Designing a minibinder against indolepyruvate ferredoxin oxidoreductase subunit alpha

The target is indolepyruvate ferredoxin oxidoreductase subunit alpha, or possibly one domain of it, from an unclassified Streptomyces.

Target sequence: MSYVITASCVDRKDRSCMAACPVDCIDTTDGDRMVYIDAELCIDCGSCLVSCPVDAPKSRGSLDGGEEPFAAINDLWYEDPDAARAEVASHVGEAP

Starting binder sequence: EESKKELEWFLNAFIKLMEMFREGAKSEEVREEYIELVGEFKEFFKKKGLSKEDRRKIRAAFAEAFRDKDPEALIKAFIELLR

Co-folded model of the target and the binder:
């Protein structure tokens, strides 16, 4: 089971989770409103959650209904970044 | 050799610190030490030029060691990788 970055990251992109990740499984680009966890590489250590000031990272087993779509969004980004960006906008609204 | 012993000590200390950090040790001192150790760890692996397969093996060993709270799997994986 892995961690996922949820909606609290959108338009915050604090990036403390990236610094805390020992396996570098969290990535983003300047064109993205959030960071994304690659479930294939995540070791389920929880360092990202502890380090994030807005509690954006969550274990997949801990997601509530509002957060659950973000598991798919994190996974999608590593296959089709444009699609993931559209899903983010669909769930939290267009970039300001 | 001595490099392997230093790596083993570093990995064991890293796992211990990660457990402290994860279990809610919110001290800024612990957080800074953890982030610094993570940075040193990443630089070590960048210098070695690890393949995707090697990274996947290390990640699997991390997951096992963290789940079982036993660094042995991680230590074995790193020793094999540095062979």

Every structure and change in binding here is a computed prediction, unconfirmed by measurement.

1. Do the binder edits Phe21His, Ile35Val and Phe62Ala damage binding? They do; predicted binding suffers. They shrink hydrophobic side chains in helices 1, 2 and 3, but neither design can be placed reliably on the target, so the cause is uncertain. The starting design remains the reference.

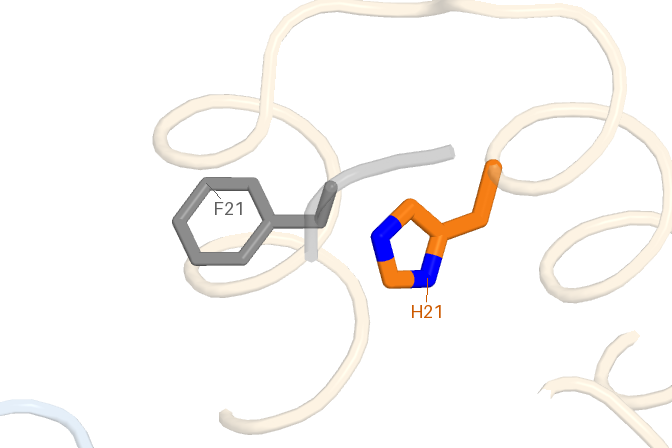
Phe21His, with the old binder laid onto the new pose, shows the old side chain in gray and the new in orange; target residues, blue in these close-ups, are too distant to draw. In every panel, a dashed line is a polar contact in that particular model; the text goes by what most predictions agree on, which may be fewer bonds.

2. What consequence do Phe21Trp and Lys42Glu have? Predicted binding becomes weaker. A ring grows in helix 1 and a charge reverses in helix 2, but the pose is still too uncertain to explain the result. Neither edit is kept.

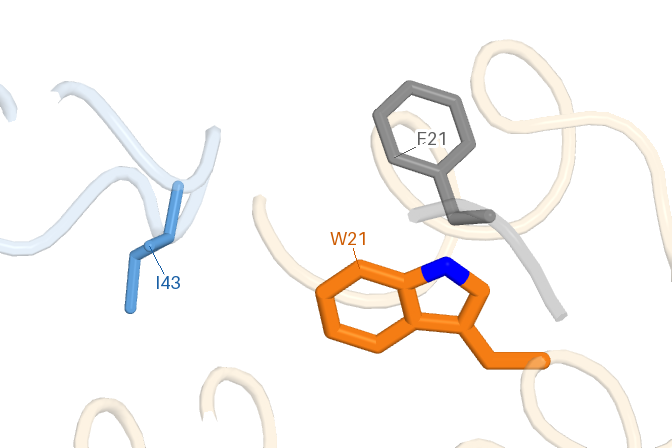
Phe21Trp is shown with target Ile43, the old binder laid onto the new pose.

3. How does binding fare with Arg31Tyr and Lys42Met? It is predicted to be impaired. Helix 2 loses positive charge at both sites, again without a dependable pose to interpret. The reference stands.

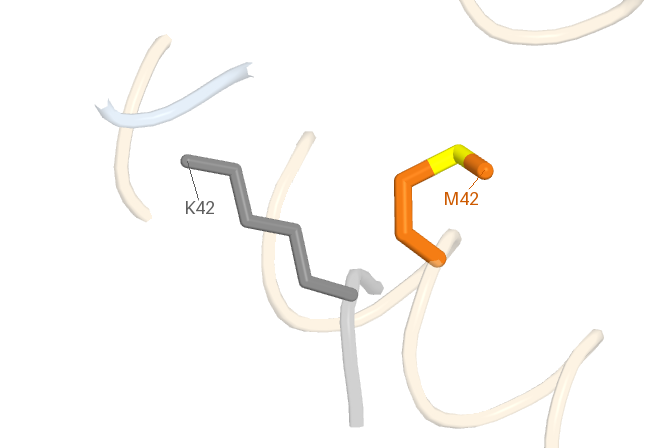
Lys42Met is shown with the old binder laid onto the new pose and no target residue nearby.

4. Should Arg59Lys and Ala63Met be avoided? No, they boost predicted binding, and a credible pose emerges. From helix 3, Lys59 hydrogen bonds to the backbone of target Ala39, Glu40 and Cys42 and lies along the loop from Glu40 to Ile43. Met63 rests against target Ile43. A compact amine plausibly suits these backbone oxygens while methionine covers the hydrophobic neighbor, though their effects cannot be separated. This becomes the reference.

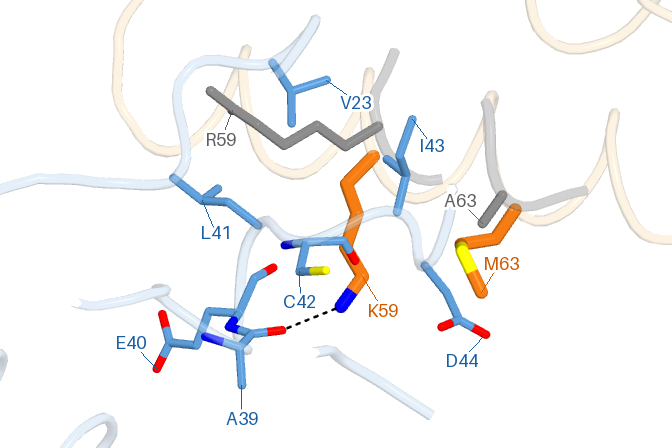
Arg59Lys and Ala63Met are shown with target Val23 and Ala39 through Asp44.

5. Do Arg31Leu, Ile35Leu and Arg55Lys harm binding? They don't; predicted binding improves. In helix 2, Leu31 reaches target Val50 and Ser51, where arginine had no lasting contact, and Leu35 still touches target Ala20. Lys55 in helix 3 stays against target Leu41 but gives up arginine's hydrogen bonds to the Val23 and Asp24 backbone. Binder Phe62 also leaves target Val23. The new hydrophobic contact may outweigh these losses, and all three edits carry forward.

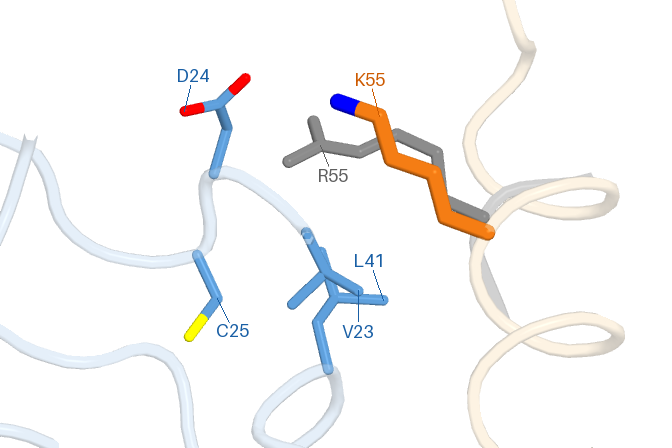
Arg55Lys is shown with target Val23, Asp24, Cys25 and Leu41.

6. What do Glu2Leu and Phe45Met do to binding? Predicted binding becomes stronger. These positions, in helices 1 and 2, make no lasting contact with the target before or after, so contacts do not explain the gain. Both edits join the reference.

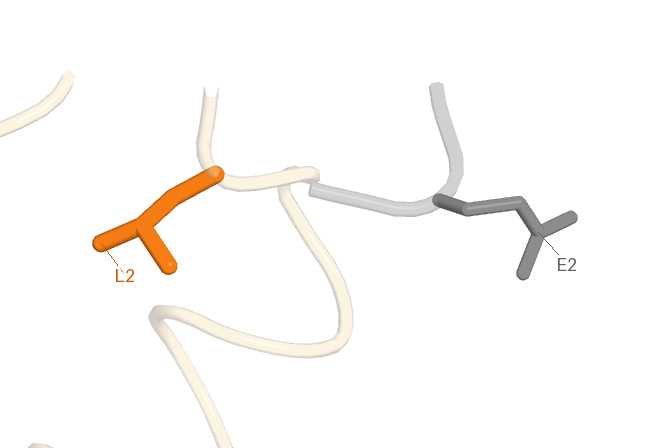
Glu2Leu is shown with the old binder laid onto the new pose and no target residue nearby.

7. What is the outcome of Met18Tyr, Ala25Met and Tyr34His? Predicted binding is severely impaired. In helix 1, Tyr18 gains a hydrogen bond to the target's Asp44 backbone but abandons methionine's contacts with Pro22 and Ile43. His34 in helix 2 still bonds to target Ser47 but no longer reaches Ala20, and the loop residue Met25 loses alanine's faint touch on target Val50. Binder Arg22 also loses its salt bridge to target Asp44. The new bond seems poor compensation, and the edits are dropped.

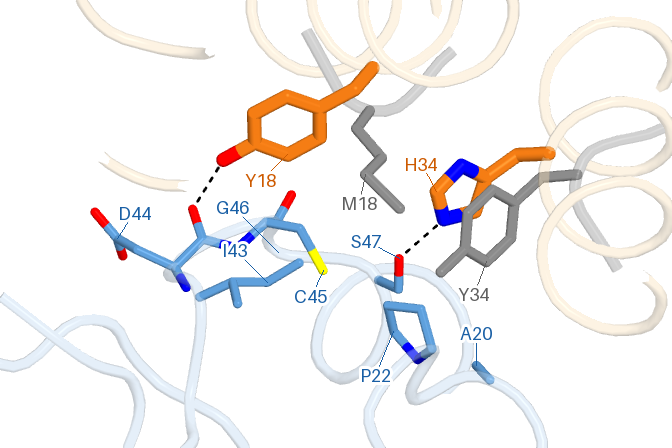
Met18Tyr and Tyr34His are shown with target Ala20, Pro22 and Ile43 through Ser47.

8. Are Lys4Leu, Lys46Arg, Leu50Val and Arg56Leu best avoided? No, predicted binding rises. Only position 56, in helix 3, steadily touches the target, trading a salt bridge with Glu40 for nonpolar contact with Glu40 and Leu41. Binder Lys55 gains a hydrogen bond to the target's Val23 backbone, while binder Phe66 leaves target Ile43. Covering Leu41 may be worth more than an exposed ion pair, but the other edits could contribute. This is the new reference.

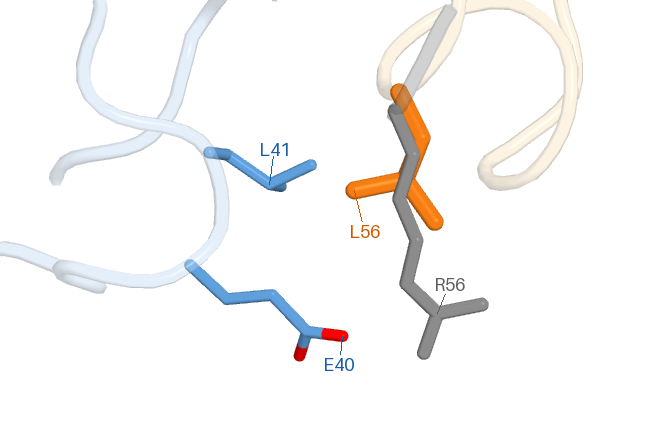
Arg56Leu is shown with target Glu40 and Leu41.

9. Do Phe14Tyr, Met18Glu, Arg22Gln and Lys59Ile damage binding? They do; predicted binding suffers greatly, and the pose becomes unreliable. Isoleucine cannot supply Lys59's hydrogen bonds, glutamine lacks the charge that paired Arg22 with target Asp44, and positions 14 and 18 become more polar where they met target Pro22. Any of these could be responsible, and none is kept.

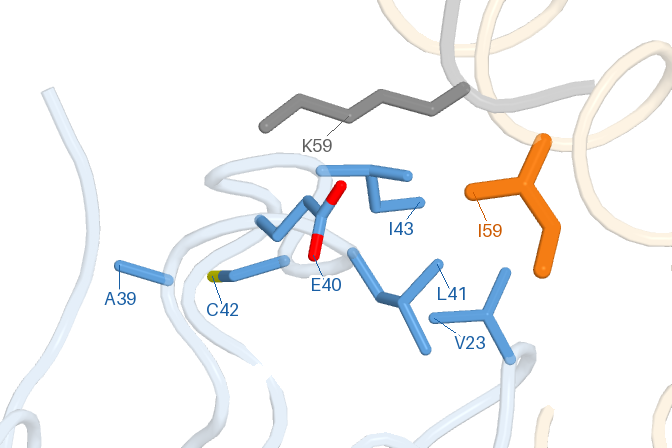
Lys59Ile, laid onto the earlier design's pose, is shown with target Val23 and Ala39 through Ile43.

10. What consequence do Phe41Ile and Phe62Met have? Predicted binding becomes much weaker. Ile41 in helix 2 fails to reach target Pro22, which binder Met18 also leaves. Met62 keeps phenylalanine's contact with target Ile43, but binder Met63 loses its own. Proline often stacks well against aromatic rings, so removing Phe41 is a plausible cause. The reference stays.

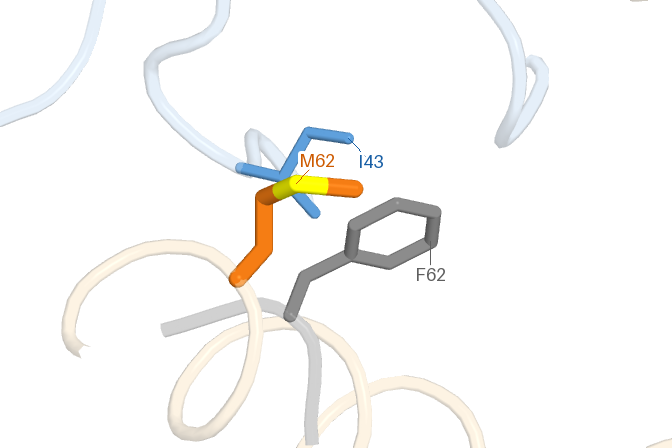
Phe62Met is shown with target Ile43.

11. How does binding fare with Phe14Thr, Ala25Ile, Phe41Leu and Phe66Met? It is predicted to be badly impaired. No new side chain holds a contact: positions 14 and 41 lose target Pro22, position 25 its slight touch on Val50, and position 66 loses Cys45. Binder Leu17 and Phe21 now meet target Pro22, while binder Met18 comes away from the target. This rearrangement apparently cannot replace the rings, and the variant is set aside.

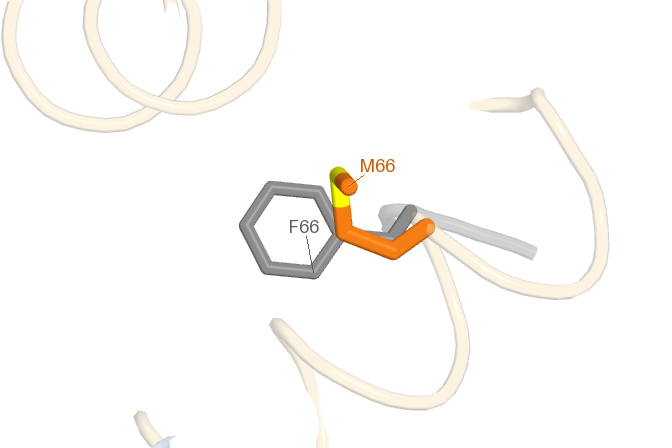
Phe66Met is shown with the old binder laid onto the new pose and no target residue nearby.

12. Should Phe21Leu, Lys42Arg and Lys59Arg be avoided? As a set, yes; predicted binding drops sharply. Arg42 keeps the salt bridge to target Asp24 and backbone bonds to target Met18 and Ala19, but loses the bond to Cys21. Arg59 likewise loses the bond to target Ala39. Leu21 keeps target Val50 but not Ser47, and binder Leu31 and Val38 also lose contacts. Charge is preserved, which suggests that shape matters and lysine fits these backbone sites better. The reference is unchanged.

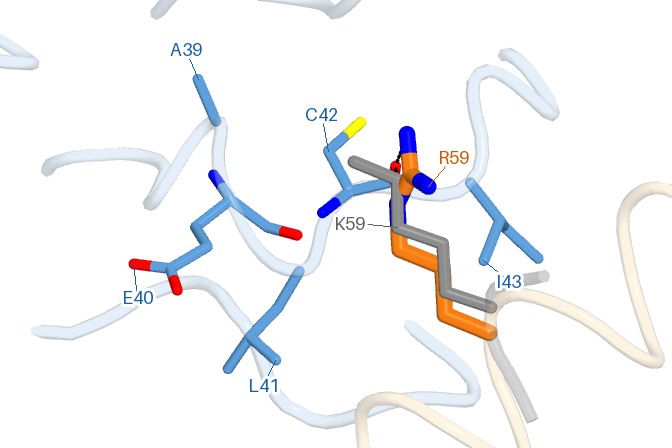
Lys59Arg is shown with target Ala39 through Ile43.

13. Do Phe21Met and Leu31Tyr harm binding? They do; predicted binding suffers. Met21 keeps target Val50 but loses Ser47, while Tyr31 keeps Ser51 but loses Val50. Binder Met18 also leaves target Pro22 and Ile43. Looser hydrophobic packing may outweigh a new salt bridge between binder Lys52 and target Asp38. Neither edit carries forward.

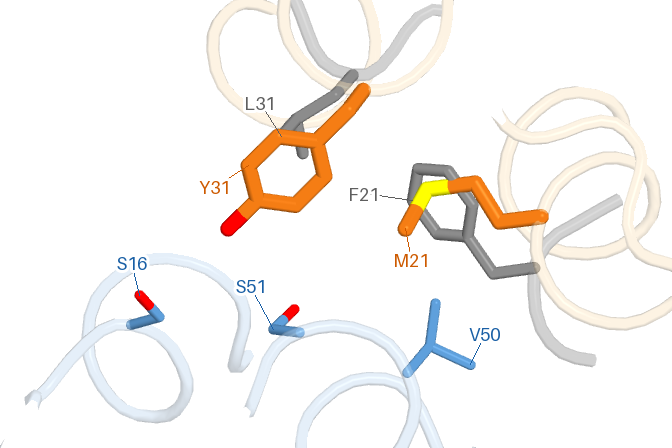
Phe21Met and Leu31Tyr are shown with target Ser16, Val50 and Ser51, the old binder laid onto the new pose.

14. What do Phe14Val, Phe21Met and Tyr34Asp do to binding? Predicted binding becomes far weaker, and the pose shifts. Val14 misses target Pro22, Asp34 loses tyrosine's hydrogen bonds to target Ala20 and Ser47, and Met21 moves from target Ser47 and Val50 to Ile43. Since Phe21Met also appears in the milder loss of step 13, the shortened side chains at 14 and 34 are likely contributors. The edits are discarded.

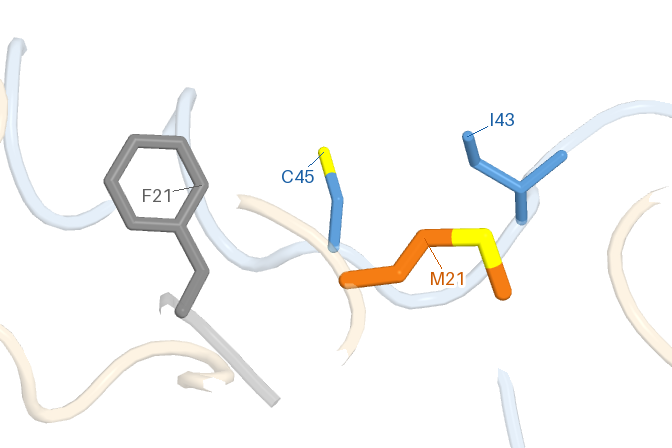
Phe21Met is shown with target Ile43 and Cys45, the old binder laid onto the new pose.

15. What is the outcome of Met18Arg, Phe21Thr, Tyr34Phe and Leu35Ile? Predicted binding is greatly impaired. Arg18 bonds to target Asp44 but leaves Pro22 and Ile43, while binder Arg22 loses its bond to the Asp44 backbone. Thr21 exchanges target Ser47 and Val50 for Gly46 and a hydrogen bond to Tyr3. Phe34, lacking the hydroxyl, loses tyrosine's hydrogen bonds and only grazes target Ser47; Ile35 still meets Ala20. As in step 7, new polar contacts seem not to repay what is lost. The reference holds.

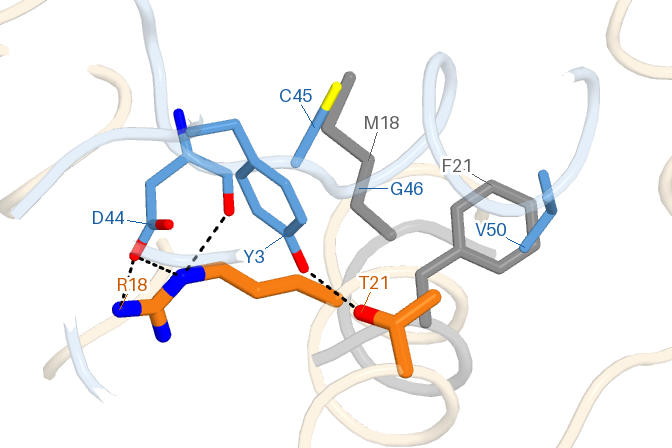
Met18Arg and Phe21Thr are shown with target Tyr3, Asp44, Cys45, Gly46 and Val50, the old binder laid onto the new pose.

16. Are Leu31Arg and Lys42Asn best avoided? Together, yes; predicted binding drops. Arg31 adds a hydrogen bond to the target's Val50 backbone but leaves Ser51. The shorter, neutral Asn42 replaces the salt bridge to target Asp24 with a hydrogen bond, and loses the Ala19 backbone bond and the Pro22 contact. Binder Tyr34 also leaves target Ala20. Lysine's reach and charge are probably missed, despite fresh contacts elsewhere. Neither edit is retained.

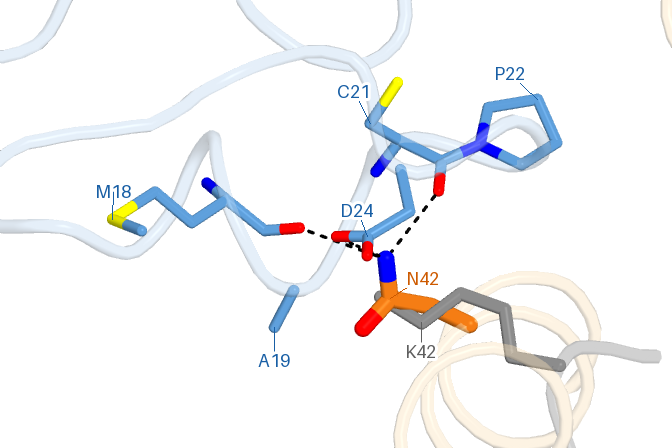
Lys42Asn is shown with target Met18, Ala19, Cys21, Pro22 and Asp24.

17. Do Lys5Arg, Phe78Leu and Leu81Ile damage binding? They don't; predicted binding improves. These positions in helices 1 and 4 never hold a contact with the target. Binder Phe21 even loses target Ser47, Leu31 loses Ser51, and Tyr34 loses its bond to the Ala20 backbone, so contacts leave the gain unexplained. All three edits are kept.

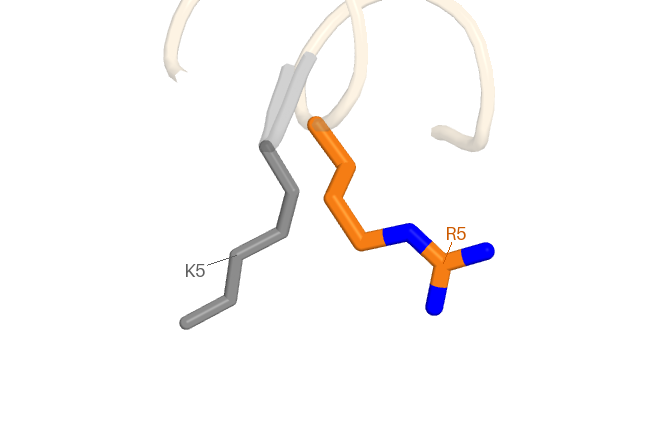
Lys5Arg is shown with no target residue close enough to draw.

The best design overall combines the edits of steps 4, 5, 6, 8 and 17. It is predicted to bind far better than the start, through a confidently modelled interface.

Final binder sequence: ELSLRELEWFLNAFIKLMEMFREGAKSEEVLEEYLELVGEFKEFMRKKGVSKEDKLKIKAAFMEAFRDKDPEALIKALIEILR

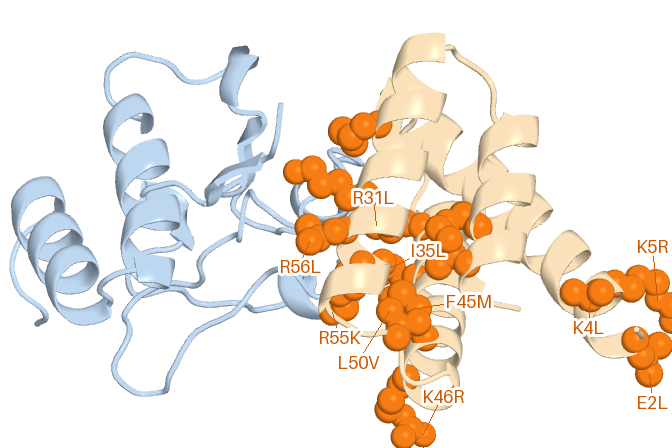
The final complex shows the target in pale blue, the binder in pale orange and side chains that differ from the start as orange spheres.

What does this target want from a binder? The predictions favor lysines at binder positions 42 and 59, whose amines reach the backbone of target Met18, Ala19 and Cys21, and of Ala39, Glu40 and Cys42, respectively. They also favor positive charge facing the target's acids, with binder Arg22 at Asp44, Lys42 at Asp24 and Lys52 at Glu40.

Around these, the favored surface is largely hydrophobic. Binder Phe14, Phe41 and Val38 cover target Pro22; binder Met18, Phe62 and Met63 cover Ile43; binder Phe21 and Leu31 meet Val50; and binder Leu35 meets Ala20. Binder Leu56 and Lys55 lie against target Leu41, and binder Tyr34 offers a ring and a hydroxyl to target Ser47.

The predictions disfavor replacing Lys42 or Lys59, even with arginine, removing the rings at 14, 21 or 41, losing Tyr34's hydroxyl, and giving position 18 a polar or charged group. Since edits always come in groups, these preferences are inferred from recurring patterns, and none is established for a single position.